# Designing a minibinder against a MaoC-like protein

Target, a MaoC-like domain-containing protein from Geodermatophilaceae: MSQPTVFFEDLTVGRVFDLGAITVDRAEMIDFARRYDPQWYHVDPERAAASSWGDVIASGFFTASLCMKLYAENLLDRAAADTSPGMDELRWLAAVYGGDTLSLELTVEDAQPSSRSPELGTVSLRWVLSRDDVPVLRMRGRGWFRRREQLPD

Starting binder, 90 residues: MSREERRRREKEEAKRIALLAARELLEMIRRGEIRPLDESPSGAFYRLDAKGVEGFAYVDRETNTIIVDPLKIGGKRNPFRSFLFPIEED

Co-folded model of the target and the binder:
């Protein structure tokens, strides 16, 4: 049972994390859309190929799920995280295709101790998922993170 | 010329044309000649139809950049992805 290495106090305002990259698997992308977002430009390769899109494009919610996967695997797994009250912004800025490699950058925009739960702090975060240098998704939201235990000398 | 060299040159040309289309769109916006498809304080989406480019553009007010998705160039499907450009000051 490993202990977290990232606590509220480590998430300082302005800090930027490189949270790695993921390559979009086209079959997984289409499978997601068939289950959860079955619009023709996400699930119908022949119709999408005949359209201006040129191929199926990712559901925006699949792209957001890839963002959360990178965040969960590359930060939350080693963080003293305690759920989240939600997202304040979700924007899809460019189409995403199978084979795209998407990189995640996380920025701490604010960090405040919680007055109602003094063992926690509220951290405001901005996620930007990009293909090369082109943003394809931006999210803003808040997370709750435990503070380090304070012990007497 | 190898296939790889031809592909690279084609992408560079698509990017040059996308930049010209972005500049024309930004001028149309400045002159009040086009309305956004969607607008918020952080940015605005536009239908792009300029310089033989058909697609979409996002003007990002937070970063002062424009993302161009040139779906068609010269009436033909563009096989390349979107491009990011800074919005220049004069």
């Amino acid at each position: 049972m490993s202990q977290p290495t990232v606590f509220f106090e480590d998430l300082t305002v302005g800090r930027v994390f490189d949270l790695g990259a993921i390559t979009v698997d086209r079959a997984e992308m289409i499978d997601f859309a068939r289950r959860y977002d079955p619009q023709w430009y996400h699930v119908d390769p022949e119709r999408a190929a005949a359209s201006s899109w040129g191929d199926v494009i990712a559901s925006g919610f699949f792209t957001a799920s890839l963002c959360m996967k990178l965040y969960a695997e590359n930060l939350l797994d080693r963080a003293a995280a305690d759920t989240s009250p939600g997202m304040d912004e979700l924007r899809w800025l460019a189409a995403v295709y199978g084979g795209d490699t998407l990189s995640l950058e996380l920025t701490v925009e604010d960090a405040q101790p919680s007055s109602r739960s003094p063992e926690l702090g509220t951290v405001s975060l901005r996620w930007v998922l990009s293909r090369d240098d082109v943003p394809v998704l931006r999210m803003r939201g808040r997370g709750w993170f435990r503070r380090r235990e304070q012990l007497p000398d | 010329m190898s296939r790889e060299e031809r592909r690279r040159r084609e992408k560079e040309e698509a990017k040059r044309i996308a930049l010209l289309a972005a500049r024309e769109l930004l001028e149309m916006i400045r002159r009040g000649e086009i309305r956004p498809l969607d607008e918020s304080p952080s940015g605005a989406f536009y239908r792009l139809d300029a310089k033989g480019v058909e697609g979409f553009a996002y003007v990002d007010r937070e970063t002062n950049t424009i993302i161009v998705d040139p779906l068609k160039i010269g009436g033909k499907r563009n096989p390349f992805r979107s491009f990011l450009f800074p919005i220049e000051e004069d």

The target site combines charged strand residues (E89, R91, D100, R131, R138, R140), nonpolar stretches at L93–Y97 and V134–P135, and a loop around W53. All structures and binding changes here are computed predictions, not experimental observations. Each variant is made from the running best, initially the starting binder, and mutations always refer to the binder.

## 1. V53I and L84T

Binder loop residue V53 has no steady contact, while strand residue L84 rests against target V134 and P135. Do V53I and L84T give the target a stronger partner?

Prediction: No, a far weaker one, with no reliable bound arrangement. Threonine may be too short and polar to replace leucine, though the pair does not separate the two effects.

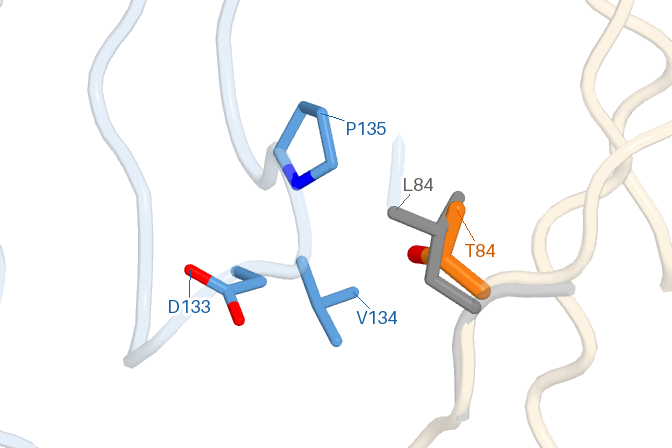
L84T beside target D133, V134 and P135, with the old side chain gray, the new one orange and target residues blue. In every panel, a dashed line is a polar contact in that particular model; a bond that most other predictions lack is treated as absent in the text.

## 2. I67M and S82T

Binder strand residue I67 contacts target V134 and P135, and loop residue S82 hydrogen-bonds to target R131. Imagine a version with I67M and S82T. How would its affinity compare?

Prediction: Much lower, and the binder cannot be placed with confidence. Flexible methionine might fit the nonpolar patch poorly, or threonine's extra methyl might disturb the hydrogen bond.

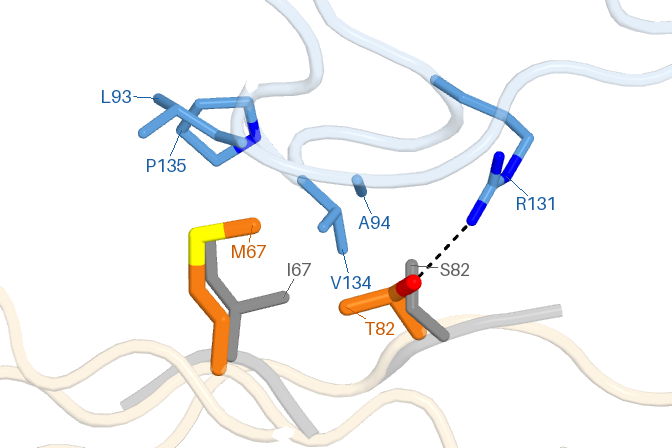
I67M and S82T with target L93, A94, R131, V134 and P135.

## 3. D49E, V53I and K72R

In the binder's loops, D49 and V53 make no lasting contact, while K72 lies against target S52. What is the net effect of D49E, V53I and K72R?

Prediction: Essentially none, so the starting binder stays. R72 hydrogen-bonds to the backbone of target S51 without evident benefit. V53I is tolerated here, which points to L84T as the likelier problem in variant 1.

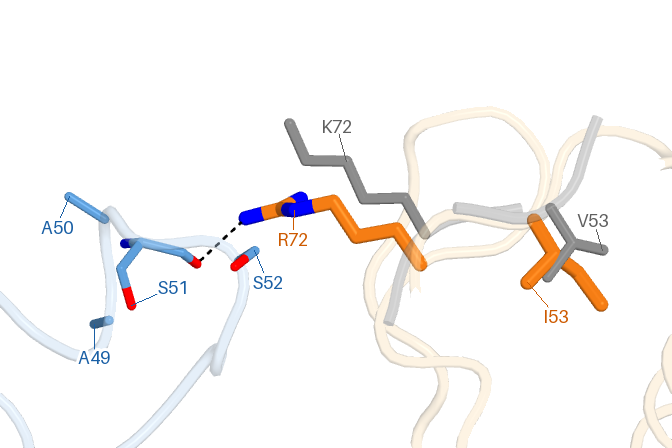
K72R and V53I with target A49, A50, S51 and S52.

## 4. F56A, I67T and D69L

On the binder's strands, F56 meets target W53, I67 meets target V134 and P135, and D69 grazes target A95. Do F56A, I67T and D69L make a stronger partner?

Prediction: No, a much weaker one, with no dependable model of the complex. Shrinking two nonpolar side chains may remove needed packing, but no single mutation can be blamed.

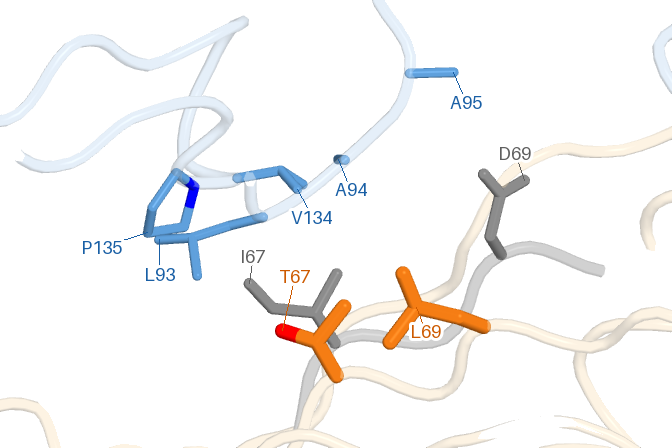
I67T and D69L with target L93, A94, A95, V134 and P135.

## 5. D69E and K72I

Binder D69 only just reaches target A95, and binder K72 leans on target S52. How would affinity compare with D69E and K72I?

Prediction: Higher, and this becomes the running best. E69 packs against target A94 and A95 and hydrogen-bonds to the A95 backbone. I72 keeps the contact with target S52, and binder Y58 gains a hydrogen bond to target R138. Glutamate's extra reach plausibly helps, although K72I may contribute.

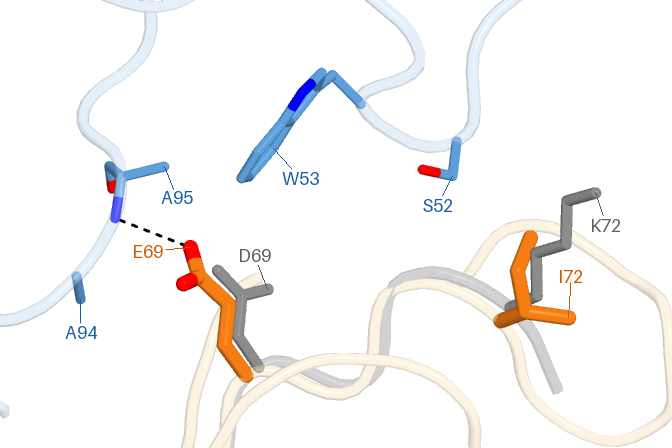
D69E and K72I with target S52, W53, A94 and A95.

## 6. F83H

Binder strand residue F83 brushes target V134. What is the net effect of F83H on binding?

Prediction: A net gain, and the mutation is carried forward. The smaller, more polar histidine touches target V134 just as lightly, so the contacts do not explain the improvement.

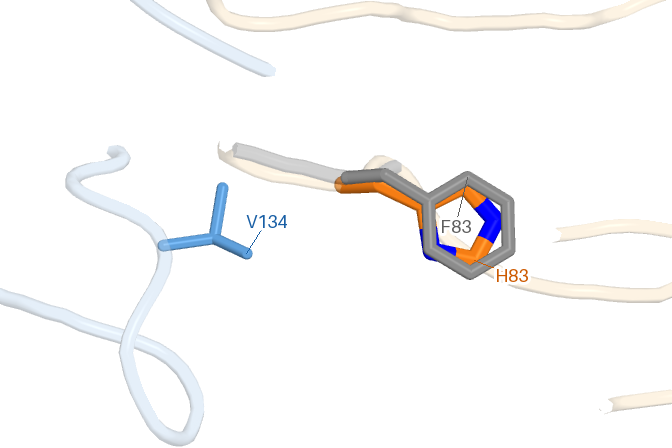
F83H beside target V134.

## 7. L84K

In the running best, binder L84 sits against target D133, V134 and P135. Does L84K give the target a stronger partner?

Prediction: No, an equivalent one, and it is not adopted. K84 loses target P135 but still contacts D133 and V134, adding a hydrogen bond to the D133 backbone. Its long hydrocarbon stem probably stands in for leucine in a way threonine cannot.

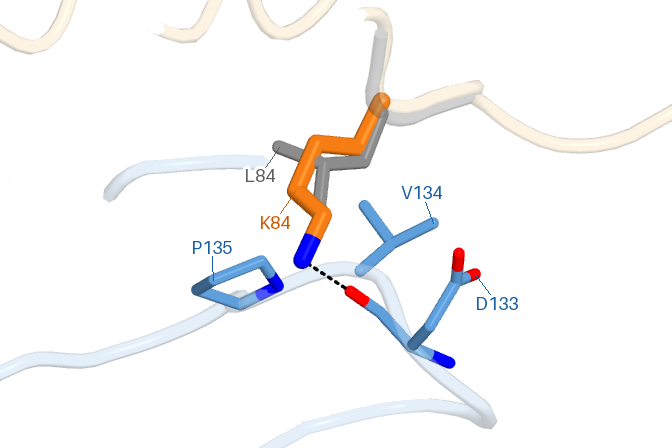
L84K with target D133, V134 and P135.

## 8. M28F and L84K

Binder helix residue M28 has no stable target contact, while L84 covers target D133–P135. Imagine combining M28F with L84K. How would affinity compare?

Prediction: Roughly unchanged, so the running best stands. K84 repeats its contacts from variant 7, F28 does not engage the target, and the backbone of binder S82 gains a hydrogen bond to target R131. M28F appears to add little.

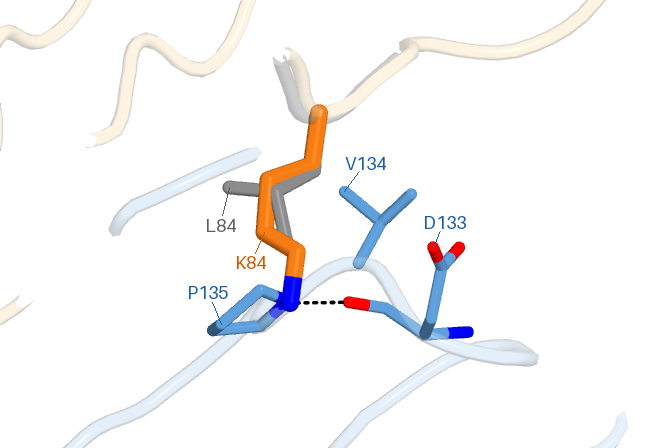
L84K near target D133, V134 and P135.

## 9. I67Q and L84F

Binder I67 now rests on target L93 and P135, and binder L84 on target D133–P135. What is the net effect of I67Q and L84F?

Prediction: A large net loss, leaving the binding geometry uncertain. Polar glutamine may suit this greasy surface badly, or the phenylalanine ring may crowd it.

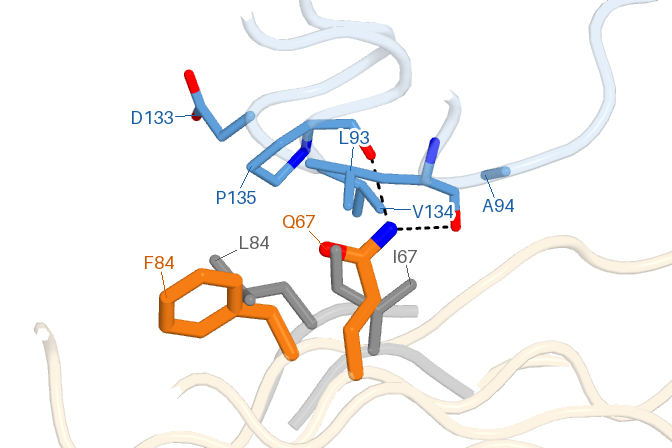
I67Q and L84F with target L93, A94, D133, V134 and P135.

## 10. I34V, F56S and L84K

Binder loop residue I34 has no steady contact, F56 now only skims target W53, and L84 contacts target D133–P135. Do I34V, F56S and L84K make a stronger partner?

Prediction: Yes, and all three enter the running best. Neither V34 nor S56 holds a target contact, while K84 again bonds to the backbone of target D133. New hydrogen bonds link binder R81 to the backbone of target A95, and the backbone of binder S82 to target R131. Since L84K alone is neutral, the gain probably needs I34V or F56S, perhaps through a shift in how the binder sits.

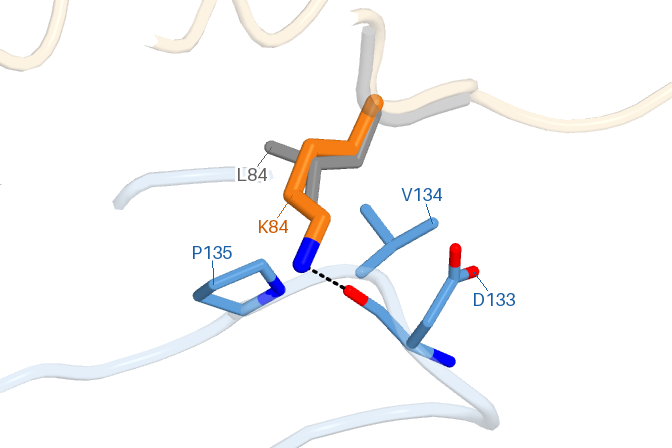
L84K alongside target D133, V134 and P135.

## 11. E69Q and L71I

Binder E69 contacts target A94 and A95 and bonds to the A95 backbone, while loop residue L71 lies on target W53. How would affinity compare with E69Q and L71I?

Prediction: Far lower. Q69 keeps glutamate's contacts and I71 touches target S52 and W53, but binder R81 loses its bond to target A95. The negative charge might help position R81, or leucine's shape might matter. The contacts only partly explain so large a drop.

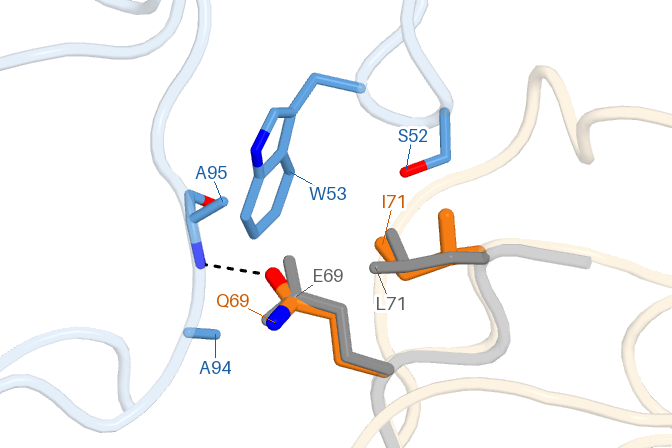
E69Q and L71I with target S52, W53, A94 and A95.

## 12. I67L, E69F and K84V

Binder I67 contacts target L93 and P135, while E69 and K84 bond to the backbones of target A95 and D133, respectively. What is the net effect of I67L, E69F and K84V?

Prediction: A large net loss. L67 lies on target V134 and P135, F69 on target W53 and A95, and V84 on target V134. Both backbone bonds disappear, as does a bond from binder S82 to target R131. Nonpolar packing apparently cannot make up for them.

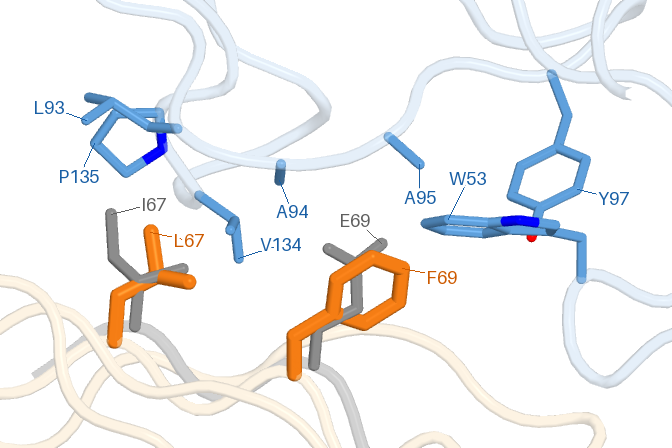
I67L and E69F with target W53, L93, A94, A95, Y97, V134 and P135.

## 13. L71D and I72M

Binder loop neighbours L71 and I72 press against target W53 and S52, respectively. Do L71D and I72M give the target a stronger partner?

Prediction: No, a far weaker one, without a trustworthy docked position. A short, charged aspartate is probably a poor match for the tryptophan ring, though I72M may share the blame.

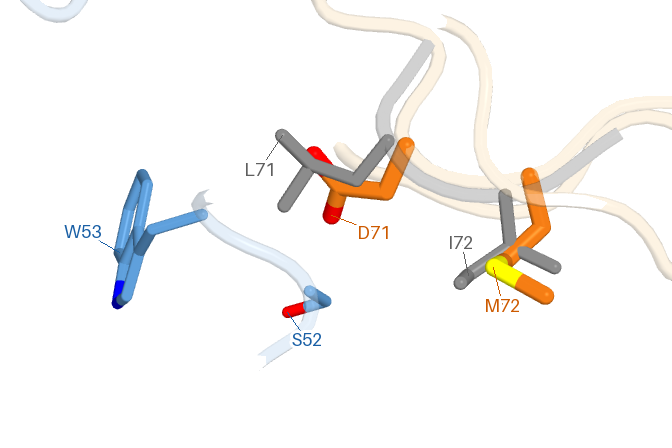
L71D and I72M with target S52 and W53.

## 14. F45A, I72V and R81T

Binder strand residue F45 grazes target R91–L93, and I72 contacts target S52. Binder loop residue R81 forms a salt bridge with target D100, bonds to the A95 backbone, and lies against Y97 and the like-charged R131. How would affinity compare with F45A, I72V and R81T?

Prediction: Much lower. A45 has no steady contact, V72 scarcely reaches target S52, and T81 offers only a hydrogen bond to target R131. Binder S82 loses its backbone bond to that arginine, while Y58 gains contact with target R91. Losing R81's network is the likeliest cause, but all three side chains shrink together.

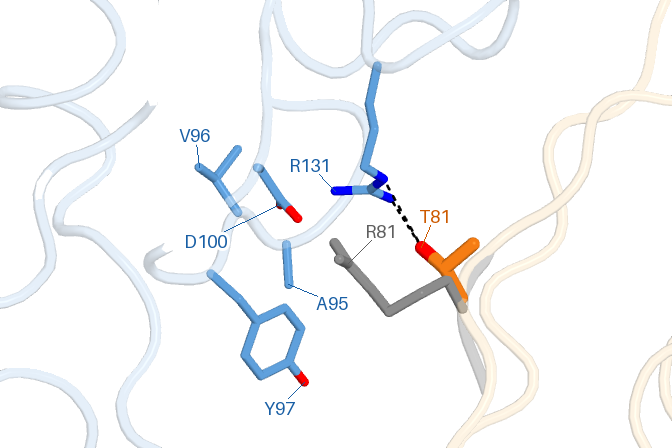
R81T with target A95, V96, Y97, D100 and R131.

## 15. Y58M

Binder strand residue Y58 rests on target L93 and hydrogen-bonds to target R138. What is the net effect of Y58M?

Prediction: A net loss. M58 still contacts target L93, but the hydrogen bond is gone, and binder E62 now sits near the like-charged target E89. Tyrosine seems useful because it supplies both a packing surface and a hydroxyl.

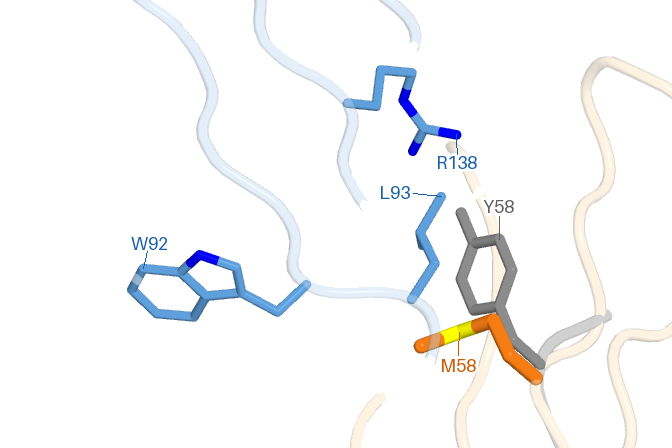
Y58M with target W92, L93 and R138.

## The final design

The overall best is variant 10: MSREERRRREKEEAKRIALLAARELLEMIRRGEVRPLDESPSGAFYRLDAKGVEGSAYVDRETNTIIVEPLIIGGKRNPFRSHKFPIEED

It carries I34V, F56S, D69E, K72I, F83H and L84K. It is predicted to bind far better than the starting binder, with a confidently modelled interface.

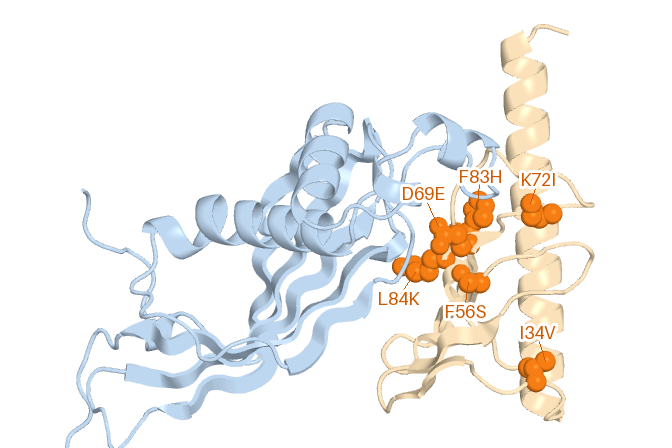
The final complex, with the target pale blue, the binder pale orange and side chains that differ from the start as orange spheres.

## What does this target want from a binder?

The predictions favor nonpolar packing surrounded by well-placed polar groups. Binder I67 covers target L93 and P135, while binder L71 and I72 meet target W53 and S52. Every variant replacing I67 or L71 fares far worse, although each carries other mutations too.

Long side chains that reach the target backbone are also favored: glutamate at binder 69 and arginine at 81 for target A95, with the arginine also pairing with target D100. Position 84 accepts leucine or lysine. Tyrosine beats methionine at 58, and histidine beats phenylalanine at 83 for unclear reasons.

Binder D38, D60 and E62 form modelled salt bridges with target R91, R138 and R140, respectively, though no variant tests them. Binder S42 adds hydrogen bonds to target E89 and R138, and S82 to target R131.

The predictions argue against polar residues at binder 67 or 71, short branched residues at 81 or 84, and removing the charge at 69, with the caution that these lessons come from combined mutations.